Client: The site on this CRP/FNR family transcriptional regulator from Pseudomonadota mixes hydrophobic strands and an exposed loop with charged helices. How can a nanobody cover the greasy parts while giving the polar groups partners?

The target is: MVVTSCFAERLAKHVPLSDAEKAALARLEENPRKMKRGGMIQRVNDTVTELFVLREGRVMSFVILPDGSRQILRVYFPGDFIGSASTIYSKAPESLVALTDVVVCPFDKHALRRLLEEYPRVAALLFLLSNAERVAMTDRLASLGRTSAKARVASFLLDMFDRLRVTDDSVSDSFDLKLTQEEIGDSIGLTSVHVNRMIRQMEQEGLISRSNGRITLHQMGRLEEIGHYTNRHKDMDLDWLPVG

The starting nanobody is: DVQLVESGGGLVQPGGSLRLSCAASGRTFNTYAIGWFRQAPGKAREFVVAIYSSGFAVDAVSLEGRFTISRDNAKNTVYLQINSLRPEDTAVYYCASLHDTDDDSDDGGPRTVYWGQGTLVTVSS

Consultant: That depends on each side chain's size, shape and charge. The structures and changes in binding here are all predicted, and none is measured. Numbering is sequential along each chain, with no antibody scheme. Each step is compared with the working design, the best so far.

Client: What does S54G+L98K do? Binder S54, in CDR2, touches target T180 and hydrogen-bonds to E182, while L98, in CDR3, rests on target G68.

Consultant: Predicted binding is about the same, so neither mutation is kept. G54 makes a backbone hydrogen bond to target R37, and K98 bonds to D67 and S69, including a salt bridge with D67. Binder R111 loses its bond to S69, so gains and losses may cancel.

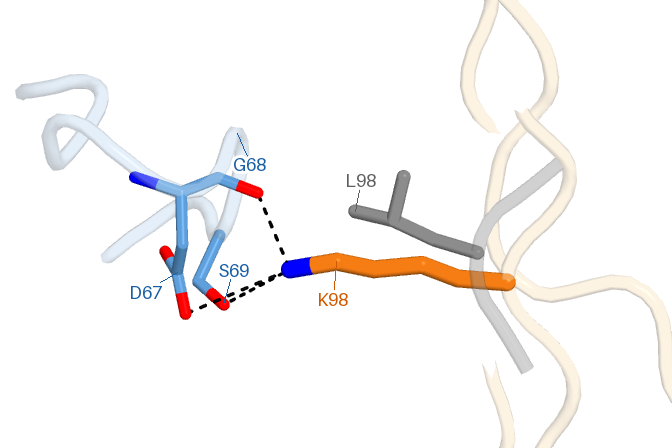
L98K beside target D67, G68 and S69, with the old side chain gray, the new one orange and target residues blue. Each close-up shows one of several predicted models, with close polar atoms joined by dashes; the description keeps to bonds found in a majority of the models.

Client: Binder Y52, in CDR2, hydrogen-bonds to the backbone of target G68 and lies against R70. How does Y52S fare?

Consultant: It is a far poorer predicted binder, with no reliable placement on the target. Serine keeps a hydroxyl but probably cannot reach G68 without the ring.

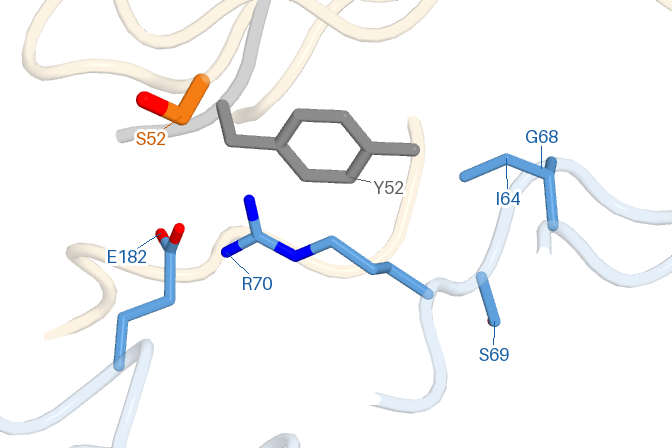
Y52S overlaid on the earlier design's pose, near target G68 and R70.

Client: And Y52K, in place of that same contact with G68 and R70?

Consultant: This too is a far poorer predicted binder, and its position is uncertain. Lysine has length, but it lacks the rigid ring and would likely bring a positive charge near target R70.

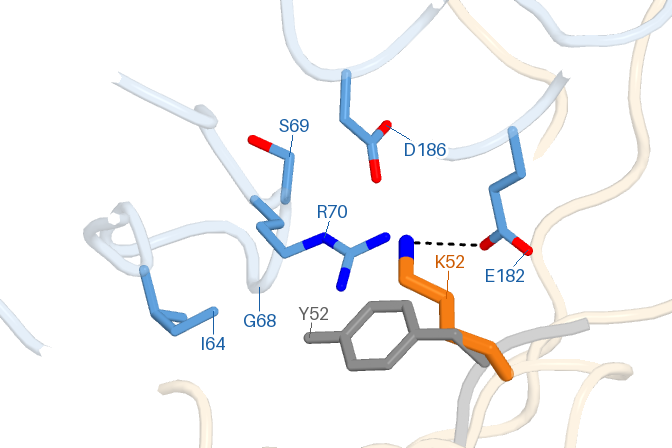
Y52K with target G68, R70 and E182.

Client: What about L98I, where the binder's leucine meets target G68?

Consultant: The prediction is essentially unchanged, and leucine stays. Isoleucine touches G68 too, so either branching pattern seems to fit.

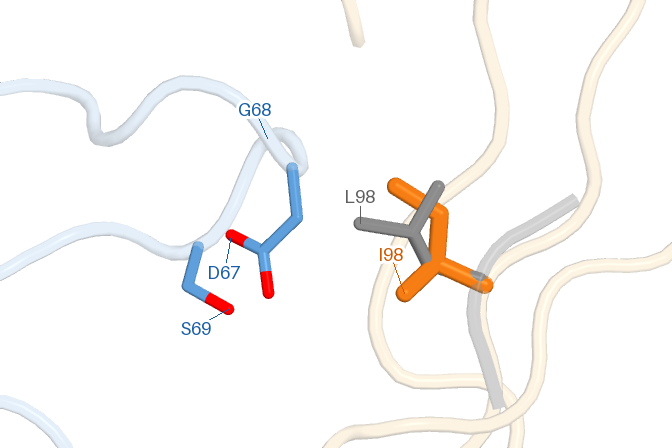
L98I beside target D67, G68 and S69.

Client: Binder S53, in CDR2, hydrogen-bonds to target E182 through both backbone and side chain. What happens with S53G?

Consultant: That gives a better predicted binder, which becomes the working design. The backbone bond survives, and binder Y52 gains contact with target I64. Shedding the side chain may let the loop settle more comfortably.

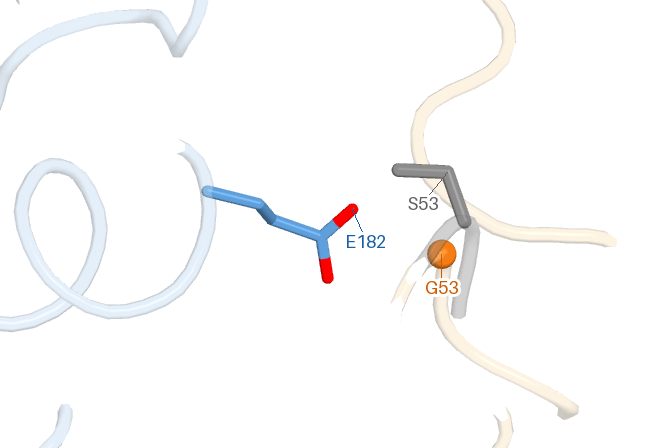
S53G next to target E182.

Client: In the working design, CDR3 residue D104 touches target H194 and forms a salt bridge with R197. What about D104S?

Consultant: The variant is a poorer predicted binder. S104 makes no lasting contact. Binder S105 and G108 gain backbone bonds to target H194 and G189, but these apparently cannot replace the charge pair.

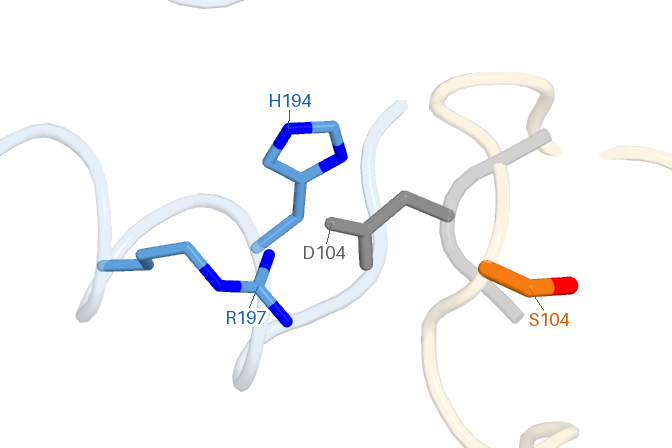
D104S with target H194 and R197.

Client: Binder G53 holds target E182 through its backbone. How does G53A compare?

Consultant: It is a poorer predicted binder. The backbone bond remains, while neighboring S54 trades a bond to target E183 for a backbone bond to E182. Since glycine beats both serine and alanine, the loop may need its flexibility or small size.

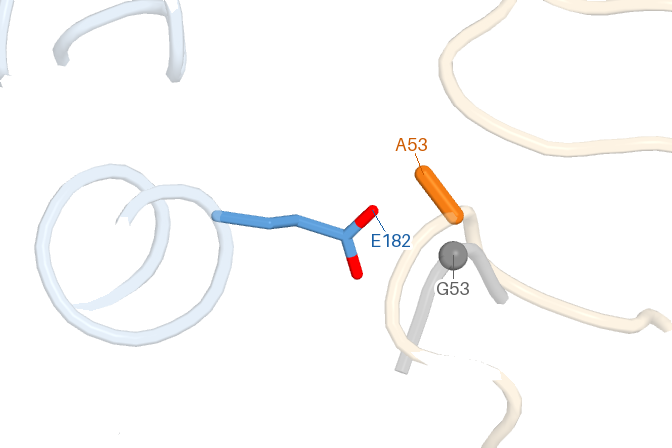
G53A next to target E182.

Client: CDR3 residue R111 hydrogen-bonds to target S69 and forms a salt bridge with D186. What does R111S do?

Consultant: The result is a far poorer predicted binder with no dependable binding arrangement. Arginine links the target's loop to an acidic helix, and serine presumably has neither the reach nor the charge for that.

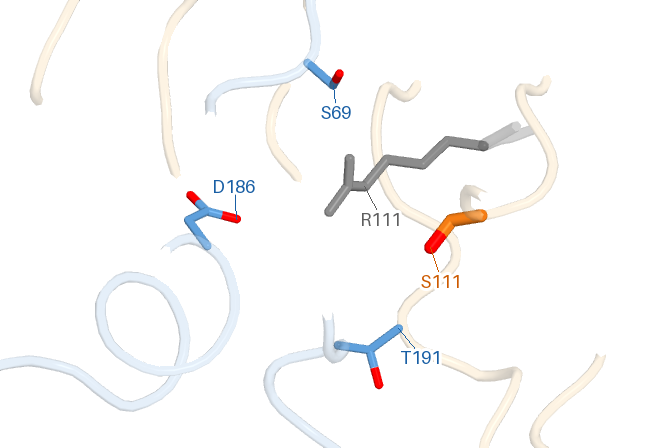
R111S with target S69, D186 and T191.

Client: And D59G? That CDR2 aspartate forms a salt bridge with target R43.

Consultant: Glycine makes it a poorer predicted binder. The position no longer engages the target consistently, which suggests the charge pair is useful.

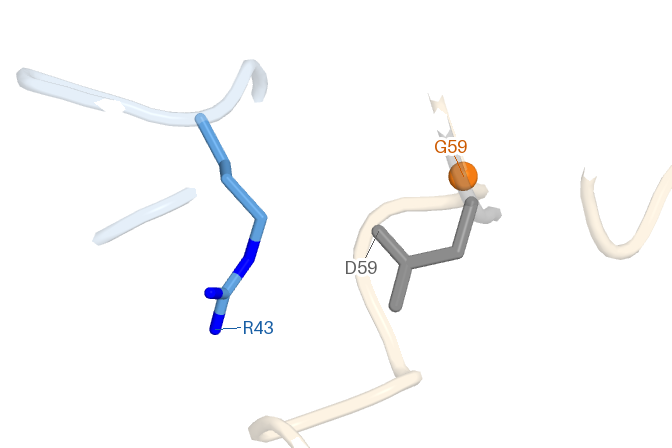
D59G beside target R43.

Client: What if L98Y replaces the binder leucine resting on target G68?

Consultant: We get a poorer predicted binder. Y98 touches target D67 and bonds to its backbone, and binder S105 gains a bond to H194. However, binder R111 loses its bond to S69, and D104 leaves H194. The bulky ring may disturb CDR3.

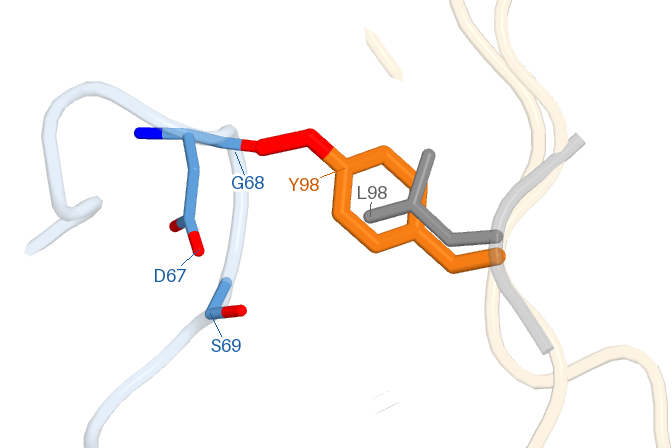
L98Y beside target D67, G68 and S69.

Client: Binder S54 now bonds to target R37 through its backbone, and touches and hydrogen-bonds to E183. How does S54H fare?

Consultant: It comes out as a poorer predicted binder. Histidine loses those contacts and only grazes target T180, while binder D104 slips off H194. The ring is probably too large for this spot.

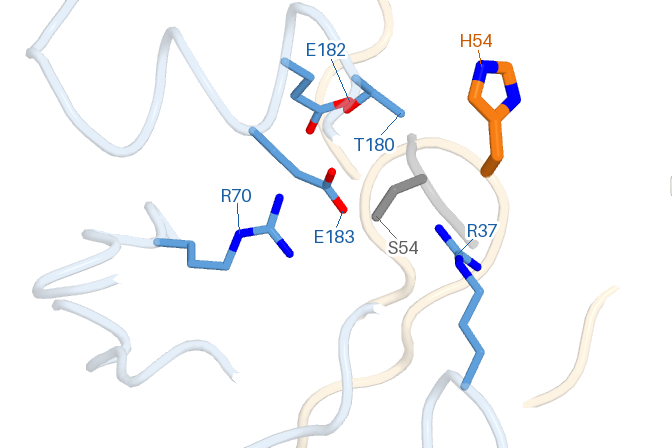
S54H among target R37, R70, T180, E182 and E183.

Client: CDR1 residue Y32 lies against target S69, E182 and D186, hydrogen-bonding to D186 and the R70 backbone. What about Y32E?

Consultant: That is a far poorer predicted binder, and no convincing complex emerges. Glutamate removes the ring and would sit beside acidic residues that likely repel it.

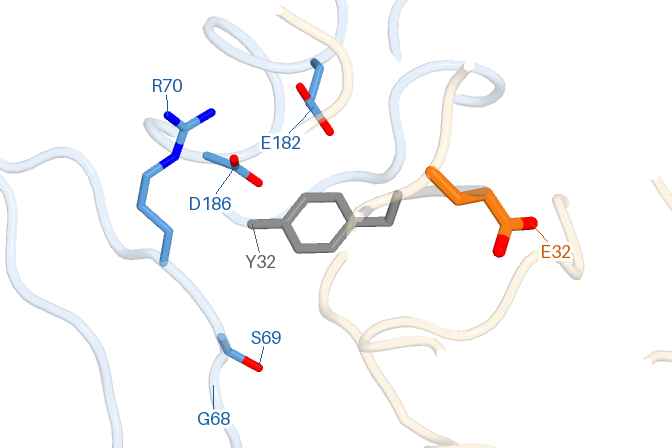
Y32E with target S69, R70, E182 and D186.

Client: And S54D, replacing the binder serine that bonds to target R37 and E183?

Consultant: This one is a better predicted binder and joins S53G in the working design. D54 keeps the backbone bond to R37, still touches E183, and gains a salt bridge with target R70. That pairing appears to outweigh the like charges of nearby E182 and E183.

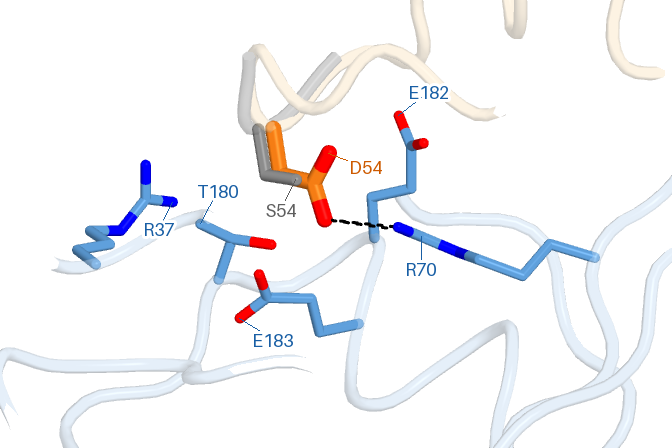
S54D among target R37, R70, T180, E182 and E183.

Client: CDR3 residue D100 sits against target T191. What does D100N do?

Consultant: It yields a far poorer predicted binder that cannot be placed with confidence. The contact with T191 does not explain so large an effect from so similar a shape.

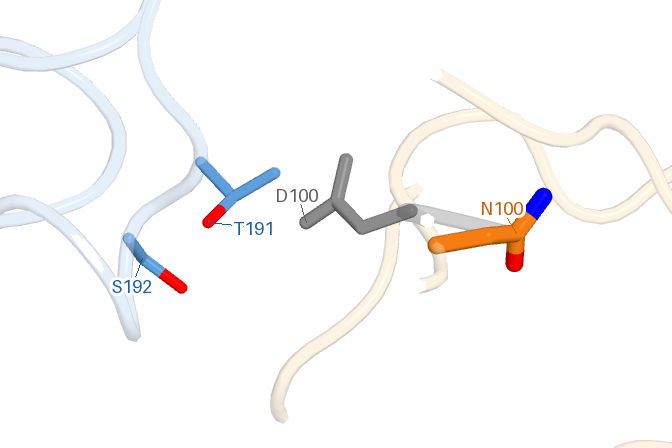
D100N near target T191 and S192.

Client: How about Y32W, where the binder's tyrosine bonds to target D186 and the R70 backbone?

Consultant: Tryptophan makes a far poorer predicted binder. W32 has no stable contact, and binder R111 loses its bond to S69, although D54 gains a backbone bond to E182. Taken with Y32E, this suggests the site needs tyrosine's particular shape and hydroxyl.

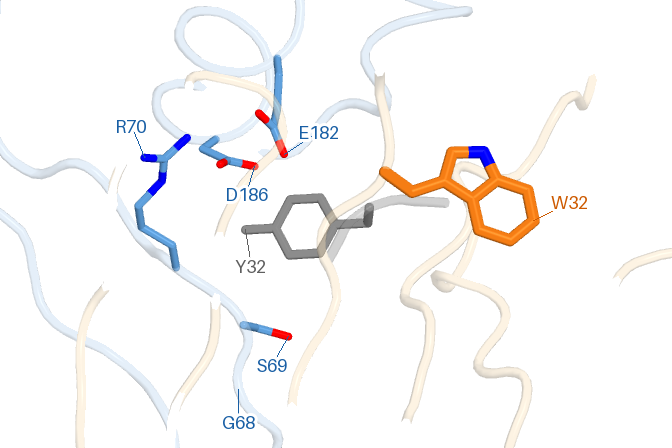
Y32W with target S69, R70, E182 and D186.

Client: Binder Y52 currently touches target I64 and R70 and bonds to the G68 backbone. What about Y52W?

Consultant: It is a far poorer predicted binder, without a trustworthy docked position. Serine, lysine and tryptophan all fall short here, probably because none puts a hydrogen-bond donor where tyrosine does.

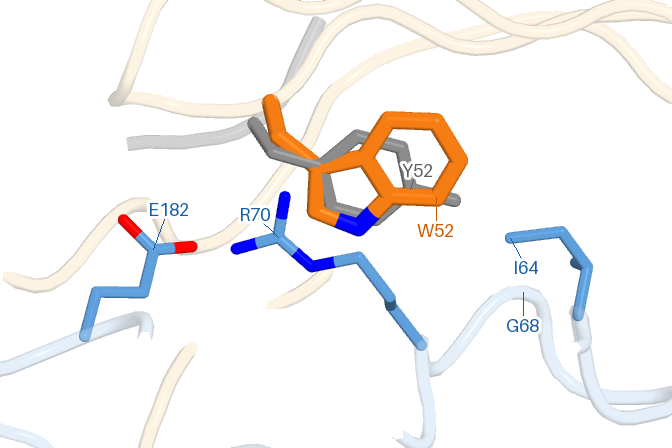
Y52W with target I64, G68, R70 and E182.

Client: What does A33Y+V58L do? Binder A33, in CDR1, has no regular target contact, and V58, in CDR2, rests on target F62 and I64.

Consultant: The pair makes a better predicted binder, and both are kept. Y33 lies against target D67 and G68 and bonds to the D67 backbone, while L58 still covers F62 and I64. Binder Y52 loses its packing on I64 and R70, and L98 leaves G68. New loop contact or fuller hydrophobic coverage could explain the gain, but neither mutation is tested alone.

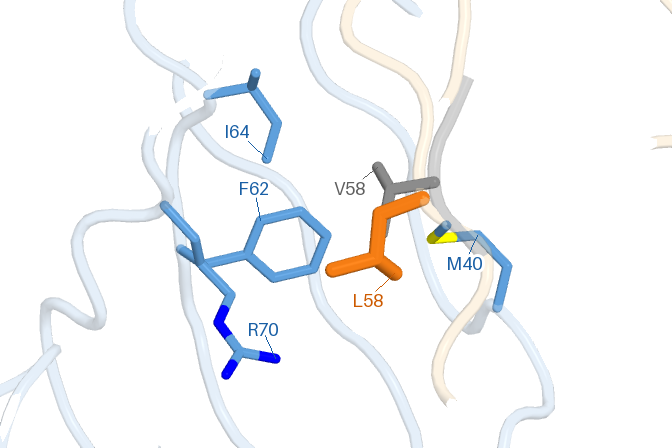
V58L with target M40, F62, I64 and R70.

Client: Which design is best overall?

Consultant: The one carrying A33Y+S53G+S54D+V58L. It is a far better predicted binder than the start, with a confidently modelled interface.

Its sequence is: DVQLVESGGGLVQPGGSLRLSCAASGRTFNTYYIGWFRQAPGKAREFVVAIYGDGFALDAVSLEGRFTISRDNAKNTVYLQINSLRPEDTAVYYCASLHDTDDDSDDGGPRTVYWGQGTLVTVSS

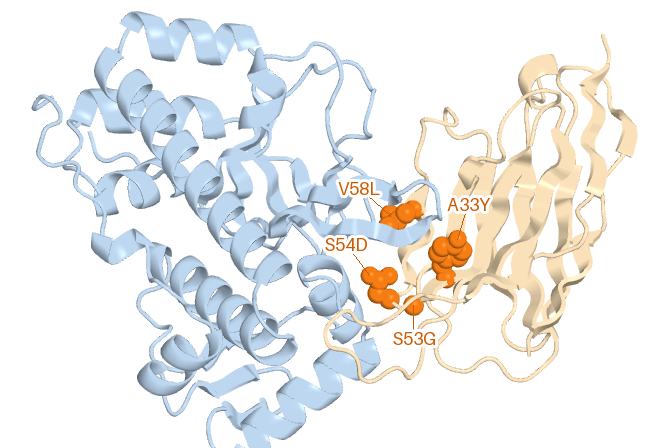
The final complex, with the target pale blue, the binder pale orange and side chains that differ from the start as orange spheres.

Client: So what does this target want from a binder?

Consultant: The predictions favor a precise grip on the target stretch from D67 to R70 and on nearby E182 and D186. Binder Y32, Y52 and R111 carry it, with tyrosines bonding to exposed backbone and arginine pairing with D186. D100 also matters greatly, for unclear reasons.

Around that core, they favor aspartates at binder 54, 59 and 104, facing target R70, R43 and R197, and glycine at 53. Hydrophobic side chains at binder 47, 56 and 58 cover the strand surface around target M60, F62 and I64. Y33 and L58 are supported only as a pair, while 98 accepts leucine or isoleucine.

They disfavor replacing Y32 or Y52, even with tryptophan, removing the charge at 59, 100, 104 or 111, and putting a ring at 54 or 98.